Target, the C-terminal domain of a putative gp53-like tail fiber protein from Enterobacteriaceae: MSFFELSGIGTDNLIAKFPNGLIIQVFRRSFVNSATVAVPVITPTTYPTPFPSGLWGVFATKSTYAQVSMSCESATSTGFNIVTVLNTGAGGAATASSAYFIALGY

Starting antibody Fv: VH: QVQLQESGPGLVKPSETLSLTCTVSGYPADGKYHWNWIRQPFGKGLEWMGYIYGKDKTEFNPSLKNRVTISRDTSKNQFSLKLSSVTAADTAVYYCARTNTSPVLAYWGQGTTVTVSS VL: DIQMTQSPSSLSASVGDRVTITCRASQDIDYLLNWYQQKPGKAPKLLIYYADFLESGVPSRFSGSGSGTDYTFTISSLQPEDIATYFCQQLYGSNRTFGGGTKLEIK

A model of the two together, with the target as the first chain:
């Protein structure tokens, strides 16, 4: 790969490959919210494409106002766990939420 | 490992209330997981009926919500189903089931057949 | 409320065949879908969760794929013990609807 490659423009799965071997992936995924205070819920997920050499890091911010903490945990070169924990009492029906994720690796 | 066992009358008269109990062993019937009831008419598909979680919060299938009640008795390590005003259409195998942390239905009882007949 | 349309409703295949079953959701469910196996007279057993993650202890001939509204369950090489009814279930909505099921038989 001697030139910049960019795929997935206009979709929820953007992959940018750089000549120096850096790979940046921006993607949207849904996950299940925790519905019980202090009880974690785990939604496993995958990157649009696996990192061939290794993952540097994966990051996200929620796109919802729900009182649910979210983290990216147990990340490998193929995927990671989206973990939610309900922070306060009422917690609605356990419906899906979504976020945009950025993962960097090589 | 958690085990679930359904119990209750196998025959219920039309217009009466169907009442079933799920006895849980190997784990407390606490609010950390979702404790579900699912039914299956003979030769047909699975129908999710509802679950109980947290401090006795419930979610029900909208098509059944006016007739279904789910409750929990932690002192007996049990949770229960009541379905009111039954008809022949409520004849089915009834399963209790618990979620895991992904909250998928990983643990199922053996099922109990309930027939609605005069 | 999310409707799950599962096809085919029944299927006959020979040992060693590749078997494919599909579920279509009435809206985008973004991988939040499980697959269950139910052998005659038994409770359902979880095989695949979140579209393509294999449950522990499940043989590797079982797999899942798909995205958006369209999801596929595959048995790469059918074995005699795979006679069962297979169900999908979505986790996106609070009403945890199942597909109608696919009854699989050996020719």
């Amino acid at each position: 790969m001697s030139f910049f490659e960019l795929s997935g423009i206009g979709t929820d799965n953007l992959i940018a490959k750089f000549p120096n071997g850096l790979i940046i992936q921006v993607f949207r995924r849904s996950f299940v919210n925790s519905a019980t205070v202090a009880v974690p819920v785990i939604t496993p997920t995958t990157y649009p494409t696996p990192f061939p050499s290794g993952l540097w890091g994966v990051f996200a911010t929620k796109s919802t106002y729900a009182q649910v903490s979210m983290s990216c945990e147990s990340a490998t070169s193929t995927g990671f766990n989206i973990v939610t924990v309900l922070n306060t009492g009422a917690g609605g029906a356990a419906t899906a939420s979504s976020a945009y994720f950025i993962a960097l690796g090589y | 490992q958690v085990q679930l066992q359904e119990s209750g009358p196998g025959l219920v008269k039309p217009s009466e209330t169907l009442s079933l109990t799920c006895t849980v062993s190997g784990y407390p019937a606490d609010g950390k997981y979702h404790w579900n009831w699912i039914r299956q008419p003979f030769g047909k598909g699975l129908e999710w009926m509802g679950y109980i979680y947290g401090k006795d919060k419930t979610e029900f299938n909208p098509s059944l919500k006016n007739r279904v009640t789910i409750s929990r008795d932690t002192s007996k390590n049990q949770f229960s189903l009541k379905l009111s005003s039954v008809t022949a259409a409520d004849t089915a195998v009834y399963y209790c089931a618990r979620t895991n942390t992904s909250p998928v239905l990983a643990y199922w009882g053996q099922g109990t057949t309930v027939t609605v007949s005069s | 409320d999310i409707q799950m349309t599962q096809s085919p409703s029944s299927l006959s295949a020979s040992v060693g065949d590749r078997v494919t079953i599909t579920c279509r959701a009435s809206q985008d469910i973004d991988y939040l879908l499980n697959w269950y196996q139910q052998k005659p007279g038994k409770a359902p057993k979880l095989l695949i969760y979140y579209a393509d993650f294999l449950e522990s202890g499940v043989p590797s001939r079982f797999s899942g794929s798909g995205s958006g509204t369209d999801y596929t369950f595959t048995i790469s090489s059918l074995q005699p013990e795979d006679i069962a009814t297979y169900f999908c279930q979505q986790l996106y909505g609070s009403n945890r609807t199942f597909g109608g099921g696919t009854k699989l038989e050996i020719k």

The site combined target strand residues, including Arg29, Ser30, Val32, Ile42, Pro44 and Ala96, with small loop residues such as Ala35, Val39 and Ala94. Antibody residues are marked HC (heavy chain) or LC (light chain) and numbered sequentially along each chain; unmarked residues are the target's. All structures and outcomes were computed, and none was confirmed by experiment.

The first design placed lysine at HC Thr101, which made a backbone-to-backbone hydrogen bond with Ile42, and arginine at LC Tyr31, which packed against Arg29. It ranked far worse than the starting antibody, which remained the incumbent. No reliable pose emerged, although repulsion between the new arginine and Arg29 was a plausible cause.

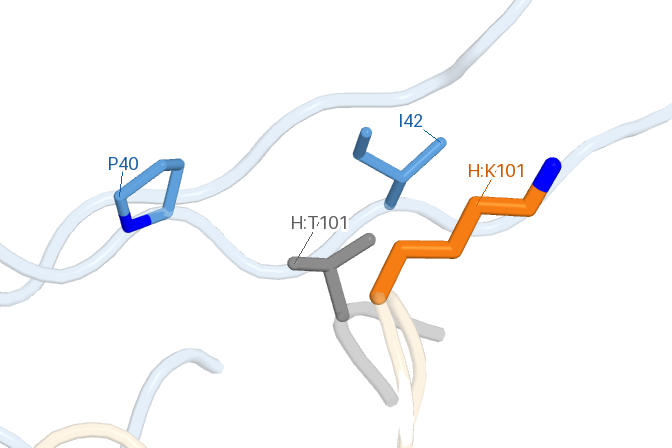
Lysine (orange) in place of HC Thr101 (gray), overlaid on the earlier pose, with target Pro40 and Ile42 (blue). These views use one predicted model apiece and draw its polar contacts as dashes; the text counts only contacts that most of the models share.

Glutamine next replaced LC Tyr31, the partner of Arg29, alongside serine for HC Pro28 and asparagine for HC Lys55, two positions without steady contacts. Predicted binding was far weaker. None of the new residues engaged the target consistently, suggesting that the aromatic ring against Arg29 was missed.

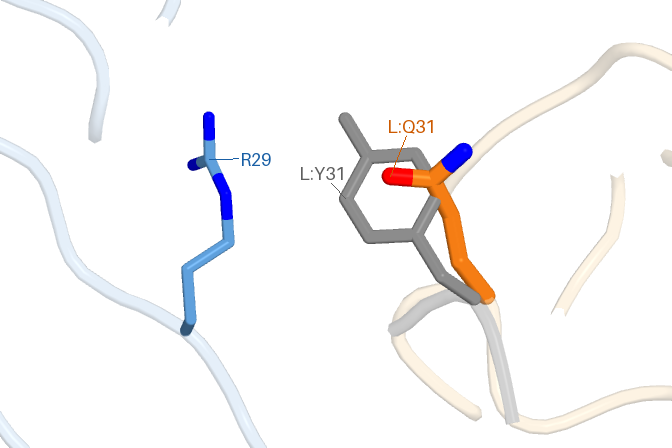
Glutamine in place of LC Tyr31, with Arg29.

Another design had serine in place of HC Lys32, which rested on Val39, and leucine in place of HC Glu59, which rested on Ala93. It ranked far worse. The pose was uncertain, and neither substitution could be singled out.

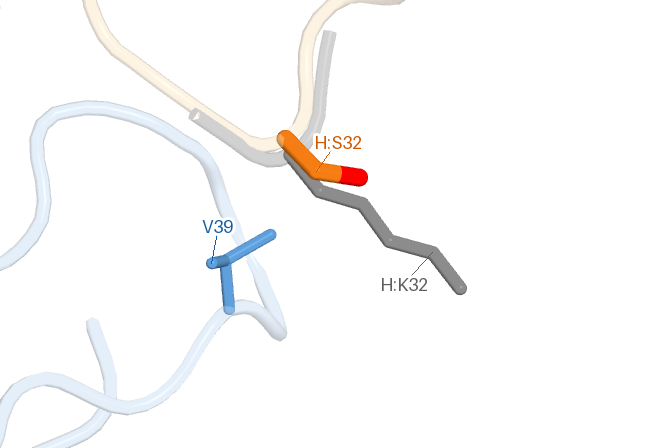
Serine in place of HC Lys32, with Val39.

Lysine in place of HC Thr101, the backbone partner of Ile42, was then paired with aspartate in place of LC Gly93, which had no stable contact. This design was predicted to bind more tightly and became the incumbent. The lysine kept the backbone bond, the aspartate grazed Thr95, and LC Leu32 lost contact with Val32. These contacts did not explain the gain, but the lysine's acceptance pointed to LC Arg31 as the first design's liability.

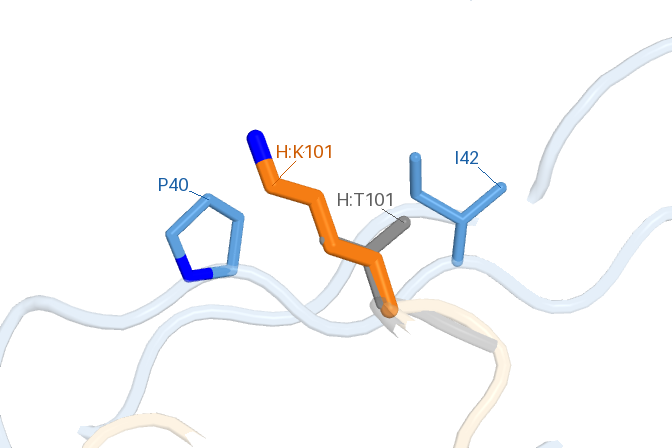
Lysine in place of HC Thr101, with Pro40 and Ile42.

Arginine was introduced at both HC Lys32, on Val39, and LC Tyr31, on Arg29, while leucine replaced LC Tyr92, which packed on Ala96 and shared a backbone hydrogen bond with it. The design ranked far worse. It could not be placed reliably, and like charges beside Arg29 were again suspect.

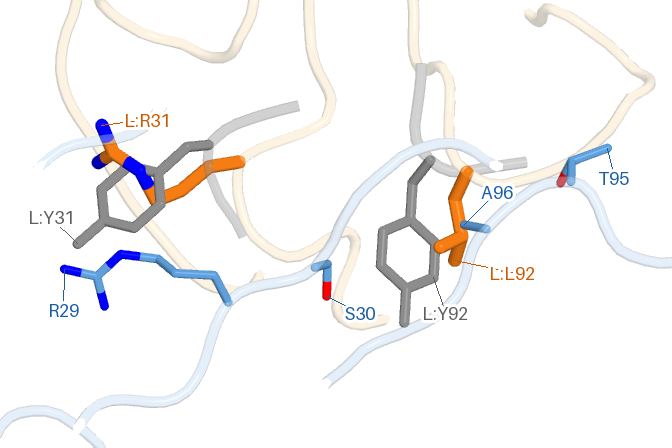
Leucine and arginine in place of LC Tyr92 and LC Tyr31, with Arg29, Ser30, Thr95 and Ala96.

The next design substituted valine for HC Lys32, on Val39; tyrosine for HC Ser102, hydrogen-bonded to the Ile42 backbone; and threonine for LC Tyr50, which covered Val32, Thr43 and Pro44. It was predicted to bind more weakly. The valine still met Val39, but the tyrosine packed on Ile42 and Pro44 without the bond, and the threonine reached only Pro44. These losses probably outweighed the return of LC Leu32 to Val32.

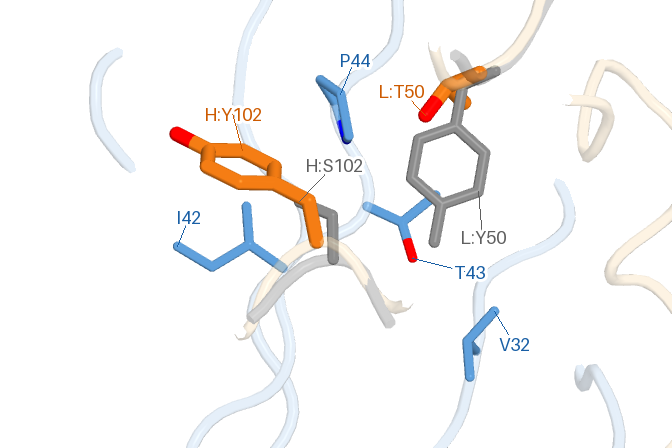
Threonine in place of LC Tyr50 and tyrosine in place of HC Ser102, with Val32, Ile42, Thr43 and Pro44.

Arginine for HC Lys32, on Val39, and leucine for LC Tyr92, on Ala96, were retried with glutamate for LC Asp52, which lacked a steady contact. Ranking better, this design became the incumbent. The arginine stayed on Val39, the leucine only brushed Thr95 and Ala96, and HC Glu59 left Ala93. The glutamate gained a hydrogen bond to Thr46, a likely benefit of its extra methylene, though its contribution was not isolated.

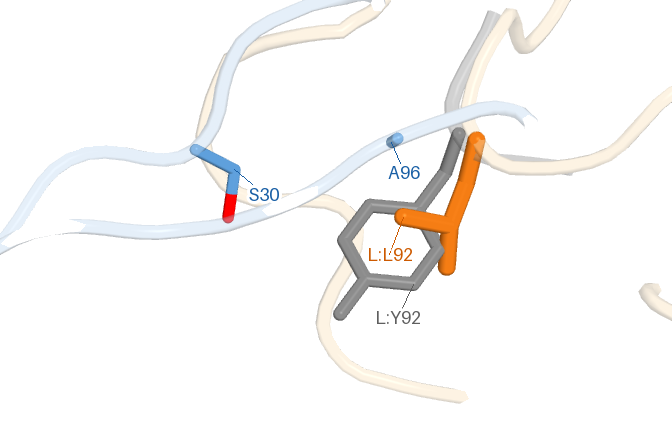
Leucine in place of LC Tyr92, with Ser30 and Ala96.

Tyrosine then replaced HC Pro103, which packed on Val32 and Val41. Phenylalanine replaced HC Tyr53, on Ala35, and valine replaced HC Ala29, which had no steady partner. Predicted binding was tighter, and all three were carried into the new incumbent. The tyrosine kept both valine contacts, added Ala35 and Ala94, and hydrogen-bonded to the Ala35 backbone. Because contacts at the other two positions were unchanged, fuller coverage of this nonpolar patch was the likeliest explanation.

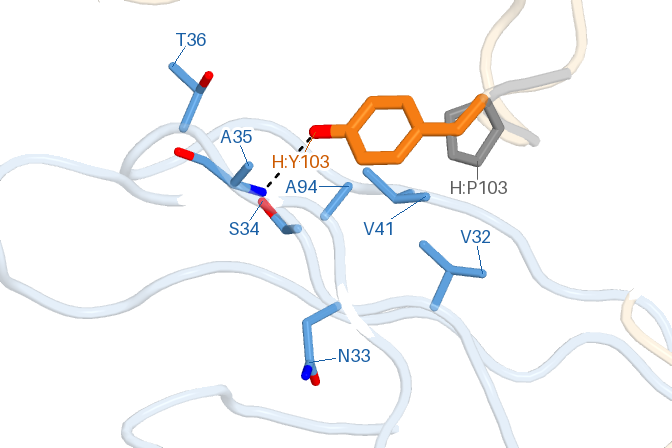
Tyrosine in place of HC Pro103, with Val32, Ala35, Val41 and Ala94.

A further design carried aspartate in place of HC Ser102, bonded to the Ile42 backbone, and threonine in place of LC Asp30, which packed on Ser30 and bonded to its side chain and backbone. It ranked far worse. No dependable pose resulted, possibly because both polar anchors were disturbed together.

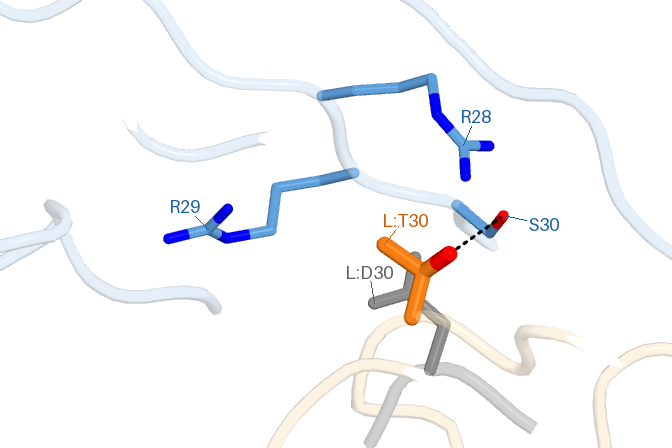
Threonine in place of LC Asp30, with Arg28, Arg29 and Ser30.

Tyrosines were placed at HC Lys57, which grazed Ala90, and HC Lys101, the backbone partner of Ile42, while histidine replaced HC Tyr103 on the valine and alanine patch. The design was predicted to bind far more weakly. Its pose was unresolved, but a smaller, more polar ring may have suited that patch poorly.

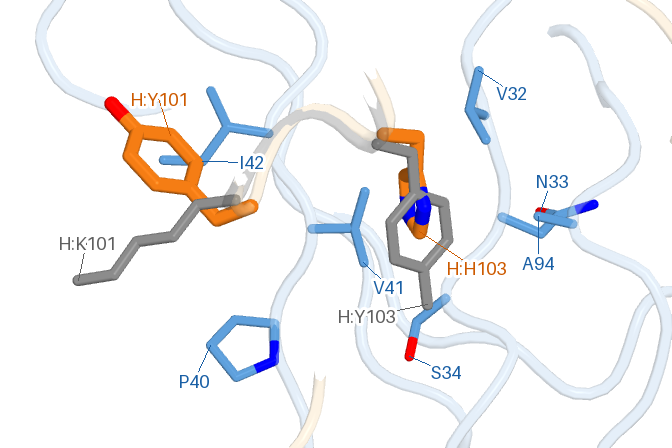
Histidine and tyrosine in place of HC Tyr103 and HC Lys101, overlaid on the earlier pose, with Val32, Val41, Ile42 and Ala94.

Leucine replaced LC Asp30, bonded to Ser30; aspartate replaced LC Glu52, bonded to Thr46; and phenylalanine replaced HC Tyr51, which brushed Ala94. This combination ranked worse. The phenylalanine still brushed Ala94, and the leucine kept packing and a backbone bond with Ser30. Its side chain could not hydrogen-bond, however, and the aspartate lost Thr46, so reduced polar contact probably accounted for the decline.

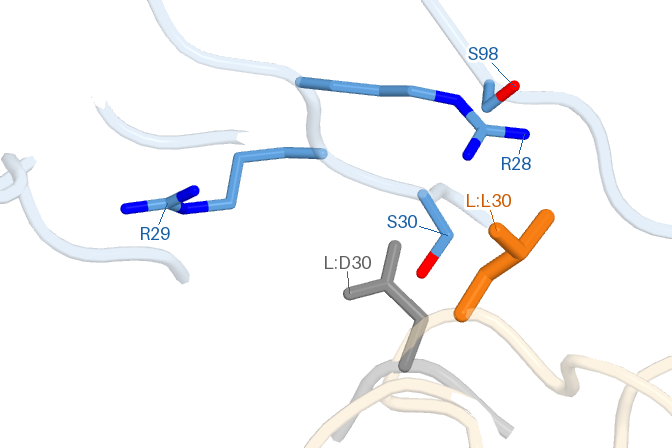
Leucine in place of LC Asp30, with Arg28, Arg29 and Ser30.

Isoleucine was substituted for HC His34, which lightly touched Ala35 and Ala94, and phenylalanine for LC Arg96, which hydrogen-bonded to the Ala94 backbone. Far weaker binding was predicted. The new side chains packed on Ala93 and Ala94, respectively, but the bond disappeared and LC Tyr50 lost Val32. Nonpolar contact apparently could not replace a donor to this loop's backbone.

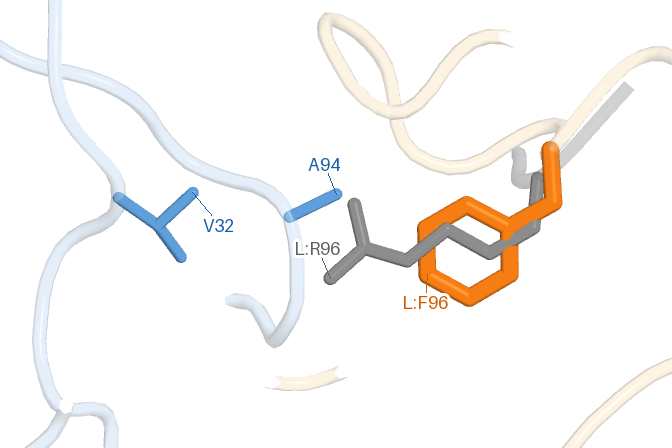
Phenylalanine in place of LC Arg96, with Val32 and Ala94.

Another design combined tyrosine for HC Ser102, bonded to Ile42, with phenylalanine for LC Tyr50, over Val32, Thr43 and Pro44, and asparagine for LC Phe53, over Pro44, Thr45 and Thr46. It ranked far worse. No trustworthy pose was obtained, though all three substitutions affected contacts along one target strand.

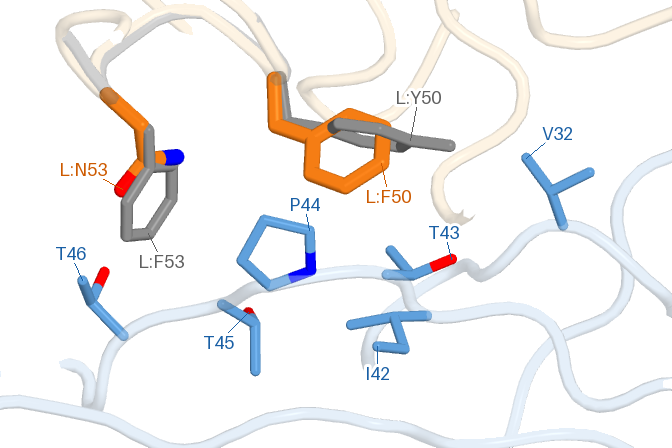
Phenylalanine and asparagine in place of LC Tyr50 and LC Phe53, overlaid on the earlier pose, with Val32 and Ile42 through Thr46.

Threonine took the place of HC Ser102, bonded to Ile42. Asparagine replaced HC Gly54, which grazed Thr36, and phenylalanine replaced LC Ser94, which grazed Ala93 through Thr95. Predicted binding was far weaker, and the pose was uncertain. Threonine retained a hydroxyl, so added bulk at any of these small residues may have been responsible.

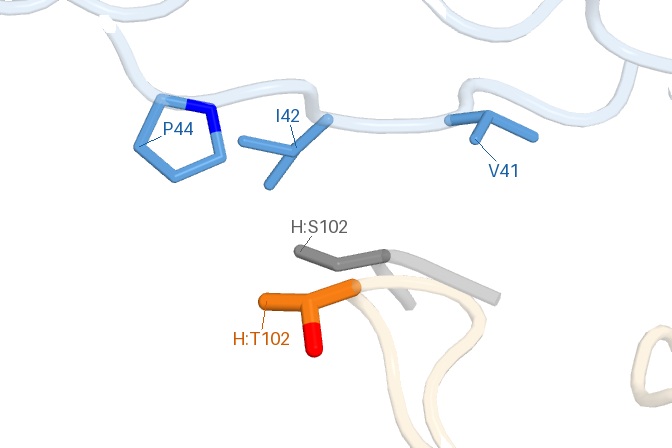
Threonine in place of HC Ser102, overlaid on the earlier pose, with Val41, Ile42 and Pro44.

Alanine replaced HC Arg32, on Val39; glutamate replaced HC Lys57, which brushed Ala90; and threonine replaced LC Tyr31, on Arg29. The design ranked far worse. Without a credible pose the cause stayed open, although every design lacking LC Tyr31 had fared similarly.

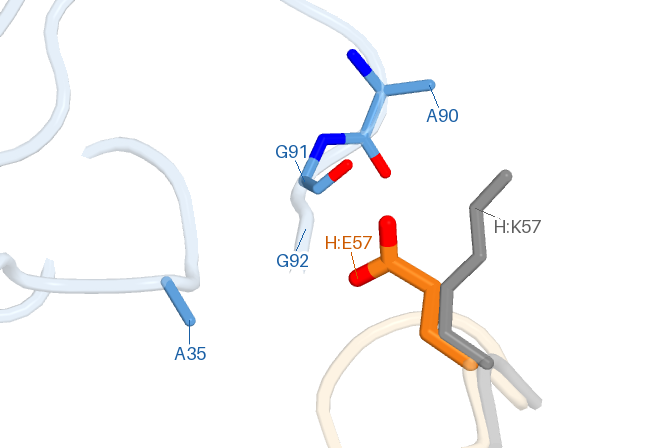
Glutamate in place of HC Lys57, overlaid on the earlier pose, with Ala35, Ala90, Gly91 and Gly92.

The best design was therefore the incumbent that introduced HC Tyr103. It ranked far better than the start and had a confidently modelled interface, in which HC Glu59 again met Ala93 and LC Leu92 made the backbone bond to Ala96. Its other substitutions were HC Val29, Arg32, Phe53 and Lys101, and LC Glu52 and Asp93.

Its sequence: VH: QVQLQESGPGLVKPSETLSLTCTVSGYPVDGRYHWNWIRQPFGKGLEWMGYIFGKDKTEFNPSLKNRVTISRDTSKNQFSLKLSSVTAADTAVYYCARTNKSYVLAYWGQGTTVTVSS VL: DIQMTQSPSSLSASVGDRVTITCRASQDIDYLLNWYQQKPGKAPKLLIYYAEFLESGVPSRFSGSGSGTDYTFTISSLQPEDIATYFCQQLLDSNRTFGGGTKLEIK

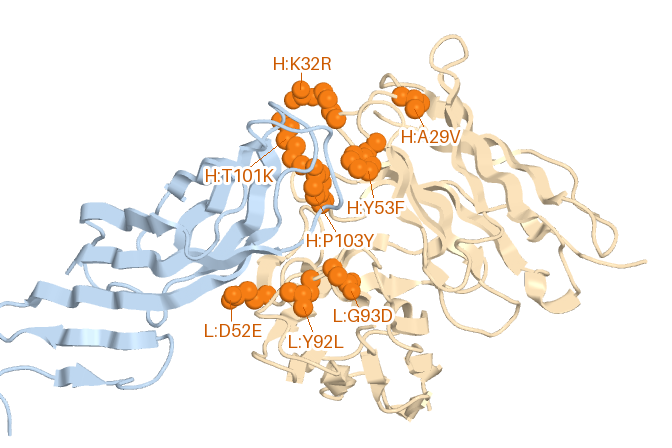
The final complex, with the target pale blue, the binder pale orange and side chains differing from the start as orange spheres.

Although no substitution was tested alone, the predictions favored aromatic rings on the target's exposed side chains: tyrosine at HC 103 over Val32, Ala35, Val41 and Ala94, tyrosine at LC 31 against Arg29, and LC Tyr50 and LC Phe53 around Pro44. They also favored hydrogen-bonding side chains, namely a small serine at HC 102 for the Ile42 backbone, arginine at LC 96 for the Ala94 backbone, aspartate at LC 30 for Ser30 and glutamate at LC 52 for Thr46. Long, basic residues suited HC 32 on Val39, while HC 101 and LC 92, which bonded through their backbones, accepted lysine and leucine. The predictions weighed against positive charge facing Arg29, shrinking the aromatic contacts, enlarging HC Ser102, and trading hydrogen bonds for nonpolar bulk.